Q: The target is a palmitoyl-protein hydrolase from Neoptera: MQIYRCFVAGDTGKGACEWLKFLLRKDFQFPHLKILFPTAPQRPYTPLNGELSHVWFDRISISPDAPEHTDTLECTAKDVVNFIQQEIVNAGIPESHIIVGGFSMGGALAMHIGFRLMPNVAGVFALSSFLSHTSSVYQSLGSIPQEVITMPPLFMCHGNRDTLVPYEWGEHTFKRLKQLGVDGEFHSISNALHEMKEKELKQLYEWINQRLPPAV

The starting minibinder is: MIRREEGREDGIRYATYTWRDEDGKERTLKVYETETDAPRYVIFPDYVEFEDEELAELYLRFKRLRR

The predicted pose of the binder on its target:
């Protein structure tokens, strides 16, 4: 019998910004990039018995064996994409100047956006994240001929002691995406639980600079 | 048409975006942002969830100190 216990689920984009600063002991920032932290709206979250939480999408359970909750995932992904299109792309910023990425559920959303809805972004990162085995990302990628598939590069990290999202779920997600034509890198973070570590954030920082380097 | 309303919370800039979807339903997204003005972007949809009690307590204490 598996017992799910969650002490904190969901928070605002302000929380993410402040937490990254706490972990790094300095702002997570680049002189040549603007970072945006969208806030998930509050919605009933089934794993918390319907309690309202800042979650991007619902799910029956935290497991890749649970089917994708397509209704909430598509709704939230369209909201974020509409924001990006109206406020960034329509202002003249090409998709190739944008990276999308997140932690846990936010990383799953980022993979959905980058590989399914906005495949011309500069890169996707997903920290301690996984996709359902029924993910529409896999379906979309599987419908594209291998010789014409062009997807943004993927950066993934995962703690090898994660008890909420077992390491094997992230590793399997990465392998499936690579099998379907996504190029990328996957990093095991030693002795990490379901958390972000300073080491992985430094690696992410360097990867972001590789994807969107400073102007010369 | 998308409407933008900006603000600041504890020194952090944000904007709230409001529009209507295909069914006429109002949609809202609140987005916090770094101070850099640059034509290149990282979109970081976050999520925080702790199963570990010690990590959750550290996070909650951190939020109290940043008020």
């Amino acid at each position: 019998m598996q017992i799910y216990r969650c002490f904190v689920a969901g928070d605002t984009g302000k929380g993410a910004c402040e937490w990254l600063k706490f972990l790094l002991r300095k702002d997570f920032q680049f002189p040549h990039l603007k970072i945006l932290f969208p806030t998930a709206p509050q919605r009933p979250y089934t794993p918390l018995n319907g309690e309202l939480s800042h979650v991007w999408f619902d799910r029956i359970s935290i497991s890749p064996d649970a089917p994708e909750h397509t209704d909430t995932l598509e709704c939230t992904a369209k909201d974020v994409v509409n924001f990006i299109q109206q406020e960034i792309v329509n202002a003249g910023i090409p998709e190739s100047h944008i990276i999308v990425g997140g932690f846990s559920m936010g990383g799953a959303l980022a993979m959905h956006i980058g590989f399914r809805l906005m495949p011309n972004v500069a890169g996707v990162f997903a920290l301690s994240s996984f996709l359902s085995h029924t993910s529409s990302v896999y379906q979309s990628l599987g419908s594209i001929p291998q010789e014409v598939i062009t997807m943004p590069p993927l950066f993934m990290c995962h703690g090898n002691r994660d008890t909420l999202v077992p390491y094997e779920w992230g590793e399997h997600t990465f392998k499936r995406l690579k099998q379907l034509g996504v190029d990328g890198e996957f990093h095991s973070i030693s002795n990490a639980l379901h958390e972000m570590k300073e080491k992985e954030l430094k690696q992410l920082y360097e990867w972001i600079n590789q994807r969107l380097p400073p102007a010369v | 048409m998308i409407r933008r309303e900006e603000g600041r919370e504890d020194g952090i800039r944000y904007a709230t975006y409001t529009w209507r979807d295909e069914d006429g339903k109002e949609r809202t997204l609140k987005v916090y942002e770094t101070e850099t003005d640059a034509p290149r972007y990282v979109i970081f949809p976050d999520y925080v969830e702790f199963e570990d009690e010690e990590l959750a307590e550290l996070y909650l204490r951190f939020k109290r100190l940043r008020r």

All structures and binding outcomes here are computed, not measured.

The first trial is F44S. Binder F44, on strand 4, lies against target L20, F37, G102 and F125. Is this a gain, a loss or neutral for binding?

A: A predicted loss, so the starting design remains the current lead. Serine keeps the backbone bond to target L36 and still touches F37, but leaves the other three. The ring probably fills a hydrophobic space that serine cannot.

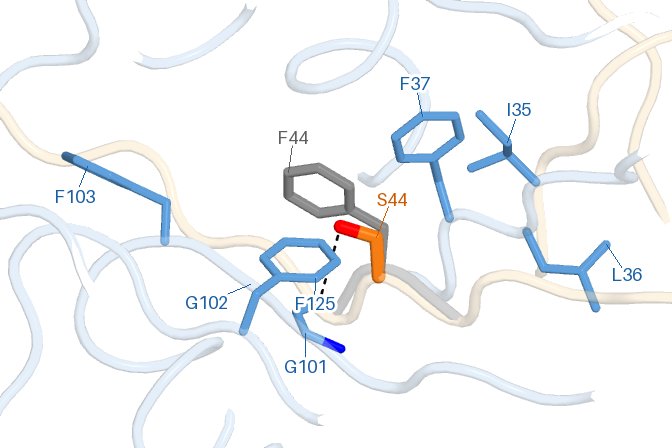
F44S near target F37, G102 and F125, with the old side chain gray, the new one orange and target residues blue. Throughout, dashed lines are the polar contacts of just the one model drawn; only those that persist from model to model count as bonds in the text.

Q: Binder loop residue V48 touches target D11. Does V48L damage binding?

A: It doesn't; predicted binding improves, and this becomes the current lead. Leucine keeps a backbone bond to target G10 and reaches G15, A16 and W19, plausibly burying more nonpolar surface.

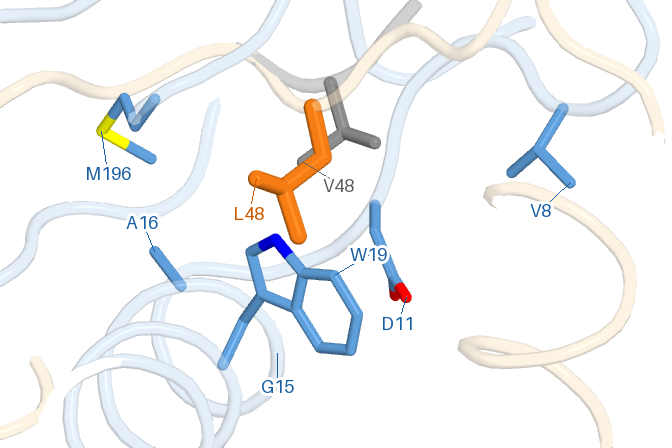
V48L among target D11, G15, A16 and W19.

Q: Binder I2 rests on target Q86 and E87, and binder F50 on target V8 and W19. Is binding preserved, improved or reduced after I2N with F50W?

A: Reduced, in the prediction, so neither is kept. Asparagine finds no lasting partner. Tryptophan keeps the packing but loses backbone bonds to target F7 and V8. Either mutation could be responsible.

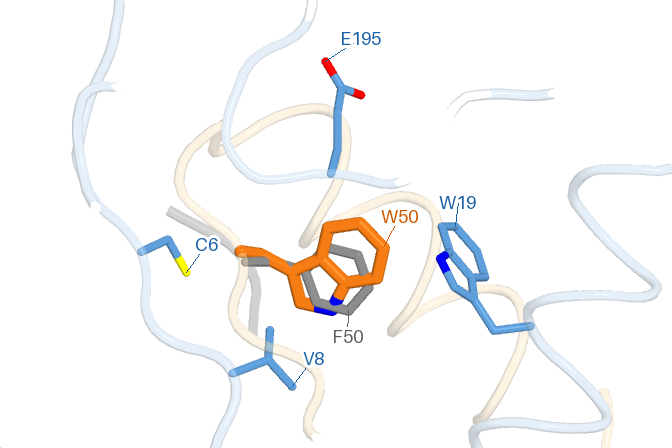
F50W beside target V8 and W19.

Q: Does I2Q alone, at that same contact with target Q86 and E87, leave affinity intact?

A: Yes, predicted affinity is intact, and the current lead stays. Glutamine makes no stable contact, while binder M1 settles against target F83 and E87. The isoleucine seems dispensable, perhaps because its neighbor compensates.

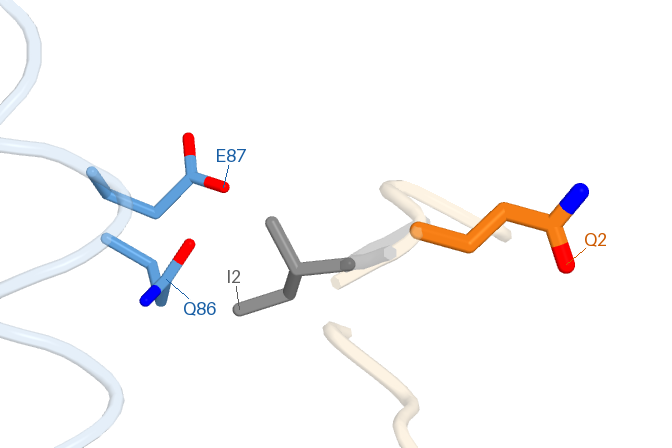
I2Q with target Q86 and E87.

Q: Binder P39 bonds through its backbone to target H97, and binder F44 sits among target L20, F28, F37 and F125. Does P39I with F44Q bind less well than the current lead?

A: Yes, far less well by prediction, and both are dropped. The binder shifts: isoleucine only grazes target I93, and glutamine trades the hydrophobic cluster for target P38 and a backbone bond to G101. Losing the ring is a likely cause, given F44S, though P39I may contribute.

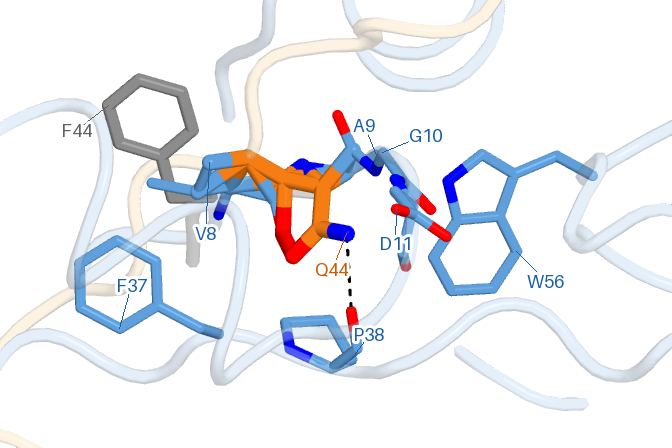
F44Q near target F37, P38 and W56.

Q: Binder D52, just before the helix, touches target L193. How does D52P look for binding?

A: Unremarkable, with modelled binding about unchanged, so it is not adopted. Proline touches the same leucine, suggesting that this contact needs no charge.

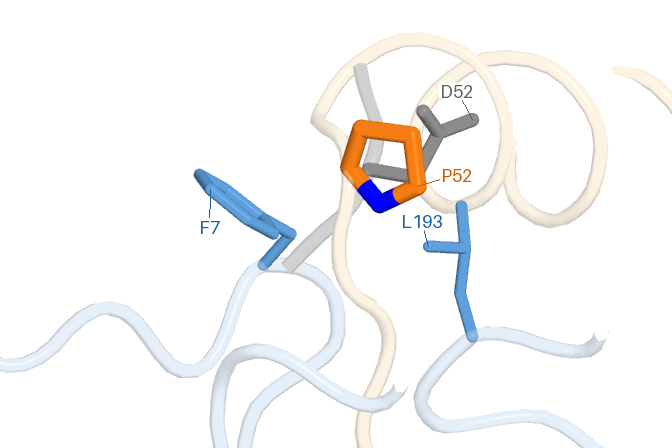
D52P beside target F7 and L193.

Q: Binder P45 ends strand 4 against target W56, V100, G101 and L109, while binder Y47 touches target G10, V55 and M105. Is P45F with Y47H a gain, a loss or neutral?

A: A predicted gain, and both enter the current lead. Phenylalanine reaches further, adding target P38, V80, G106, A110 and I113, with backbone bonds to G101 and F103. Histidine keeps target V55 and M105 and also pairs its backbone with F103. Fuller hydrophobic packing and extended strand pairing may explain it, but neither mutation is tested alone.

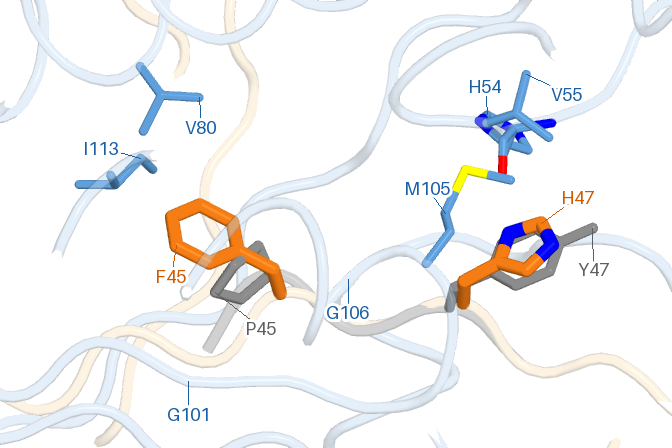
P45F and Y47H among target V55, V80, M105, G106 and I113.

Q: Binder E33 forms a salt bridge with target K34, and binder A38 touches target H32 and L33. Does E33Q with A38V damage binding?

A: It does; predicted binding suffers, and the current lead stands. Glutamine replaces the salt bridge with a hydrogen bond, and valine keeps alanine's partners. Nearby, binder T36 loses hydrogen bonds to target F30 and K34. The lost charge or a crowded loop could be at fault.

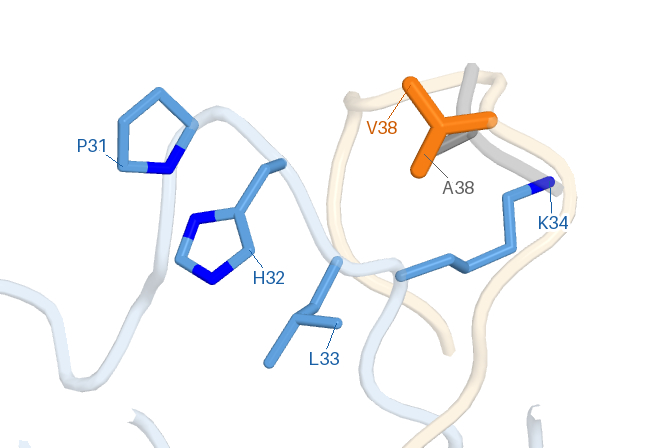
A38V beside target H32, L33 and K34.

Q: Binder Y32, on strand 3, lies over target G13 and K14 and pairs its backbone with F37. Is binding preserved, improved or reduced following Y32D?

A: Greatly reduced, the prediction says, so it is discarded. The binder cannot be placed reliably, which leaves no new contacts to interpret. Swapping a broad ring for a short, charged group may remove important packing.

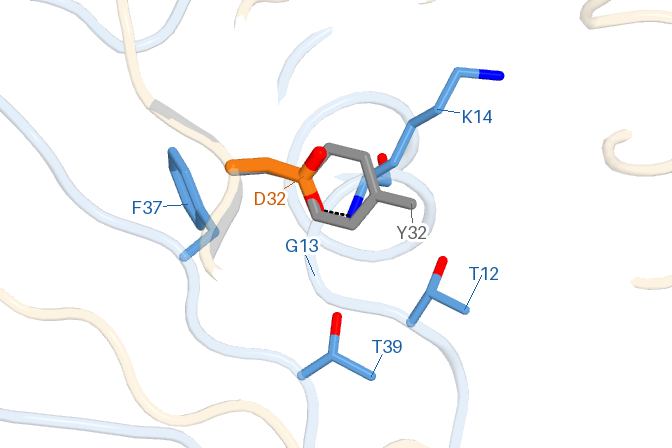
Y32D with target G13, K14 and F37.

Q: Y32G changes that same tyrosine, and L60V changes a binder helix residue touching target V8. Does the pair leave affinity intact?

A: No, computed affinity drops sharply, and neither is kept. Glycine retains the backbone bond to target F37 but none of the ring's packing, and valine has no consistent contact. Alongside Y32D, this suggests that the ring matters, although L60V may add to the loss.

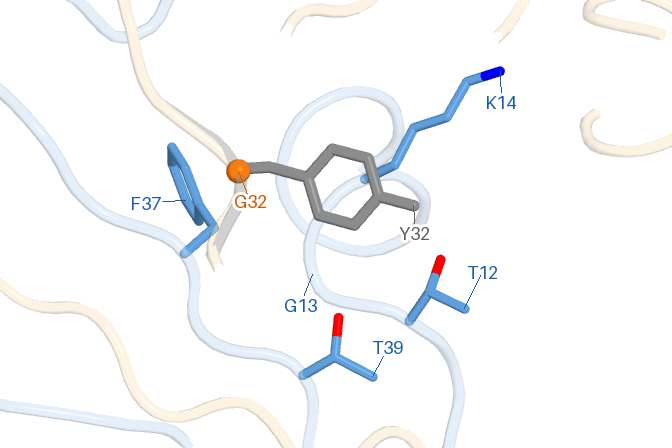
Y32G near target G13, K14, F37 and T39.

Q: Binder V42 meets target I35, F125 and I208, while binder L48 now meets target W19 and F103. Does V42W with L48V bind less well than the current lead?

A: No, it is predicted to bind about as well, so the current lead is unchanged. Tryptophan adds target F30, and valine moves to target V8, G10 and D11. There seems to be room at binder position 42, though opposing effects could cancel.

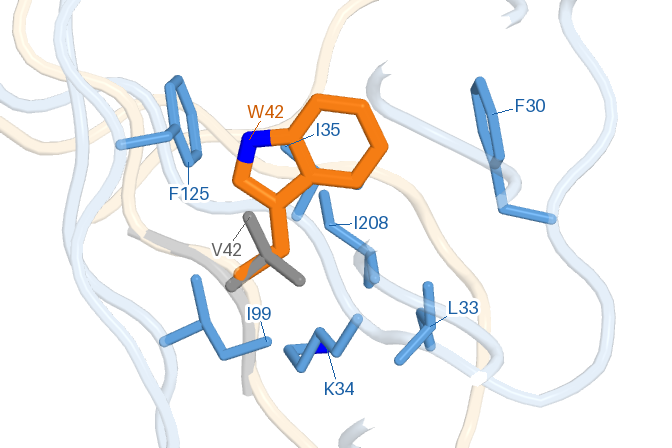
V42W among target F30, I35, F125 and I208.

Q: How does E33M look, replacing the binder glutamate that pairs with target K34?

A: Unremarkable: expected binding holds steady, and it is not carried forward. Methionine lies against the lysine instead. The salt bridge thus appears replaceable, so lost charge alone may not explain the result for E33Q with A38V.

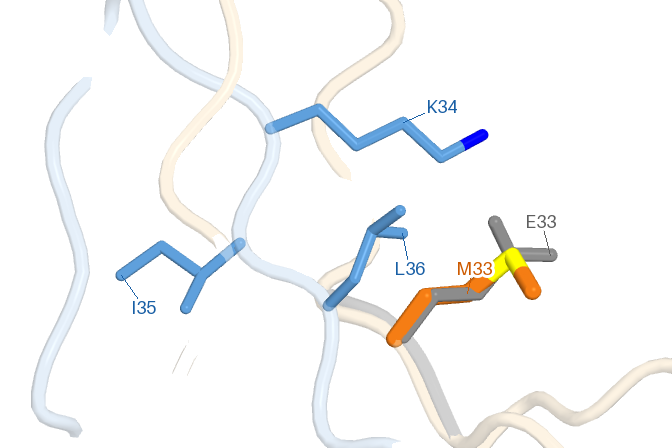
E33M beside target K34, I35 and L36.

Q: Binder E51 hydrogen-bonds to target T163, touches L164 and sits near the like-charged D162. Is E51D, together with L48V at the contact with target W19 and F103, a gain, a loss or neutral?

A: A computed gain, giving a new current lead. Aspartate keeps its bond to target T163, adds one to the L164 backbone and is no longer close to D162. Valine touches target V8 and G10, while binder E49 gains a hydrogen bond to target Y45 and a salt bridge with target R59. Less repulsion and a better seated loop are plausible reasons, but the credit belongs to the pair.

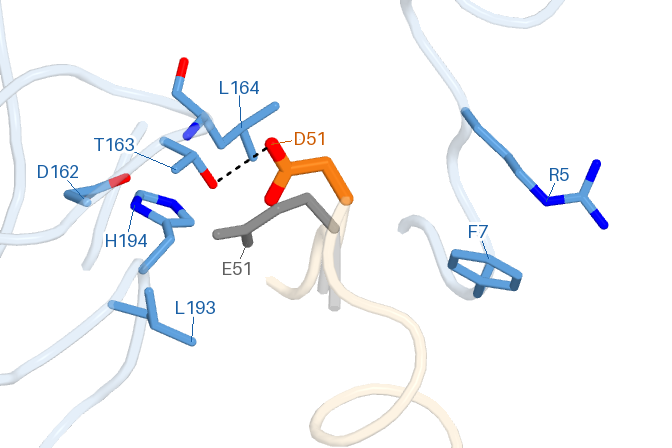
E51D near target D162, T163 and L164.

Q: Binder F50 touches target V8 and makes backbone bonds to F7 and V8, while binder K63 just brushes target D11. Does F50L with K63R damage binding?

A: It doesn't; predicted binding is stable, and the current lead stays. Leucine preserves those contacts. Arginine adds a salt bridge with target D11 and a hydrogen bond to G10, and the contacts don't explain why no gain follows.

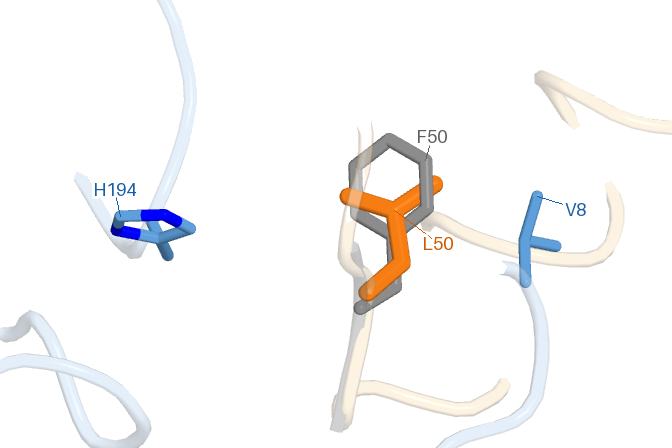
F50L with target V8 and H194.

Q: Binder R40 lies along target L33 and H97 and bonds to the P213 backbone. Binder V48 touches target V8 and G10. Is binding preserved, improved or reduced following R40T with V48Y?

A: Reduced, as modelled, so both are dropped. Threonine bonds to the backbone of target H32 but loses L33 and P213. Tyrosine reaches target A16, W19, F103 and M196. Arginine's reach may be missed, or tyrosine may be too bulky.

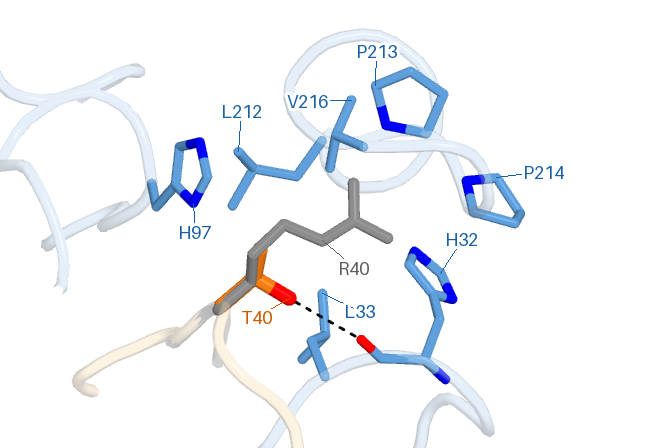
R40T among target H32, L33, H97 and P213.

Q: Which design is best overall?

A: The one carrying P45F, Y47H and E51D, with position 48 back to valine. It is predicted to bind far better than the start: MIRREEGREDGIRYATYTWRDEDGKERTLKVYETETDAPRYVIFFDHVEFDDEELAELYLRFKRLRR

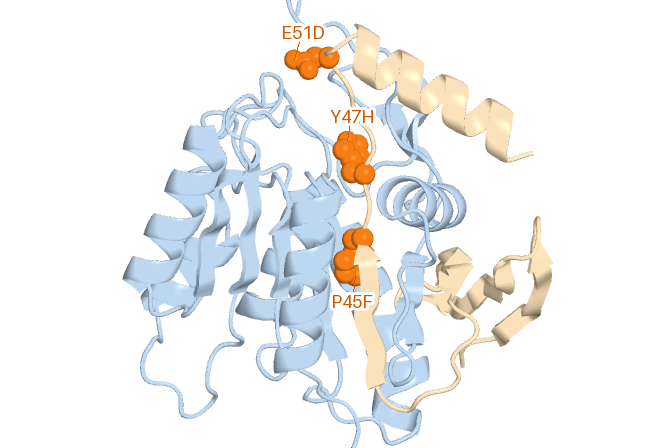
The final complex, with the target pale blue, the binder pale orange and side chains that differ from the start as orange spheres.

Q: What does this target want from a binder?

A: The predictions favor a strand at binder positions 40 to 45 that pairs its backbone with the target's and buries hydrophobic side chains, notably F44. They also favor the ring of binder Y32 over target G13 and K14. Where the strand runs into the loop, they prefer binder F45 with H47, and the short acid D51 with V48, though leucine beats valine there in the starting design.

Binder positions 2, 33 and 52 look more tolerant. Avoid small or polar replacements for the rings at 32 and 44 and, more tentatively, changes that disturb the backbone bonds at 50 or shorten the arginine at 40.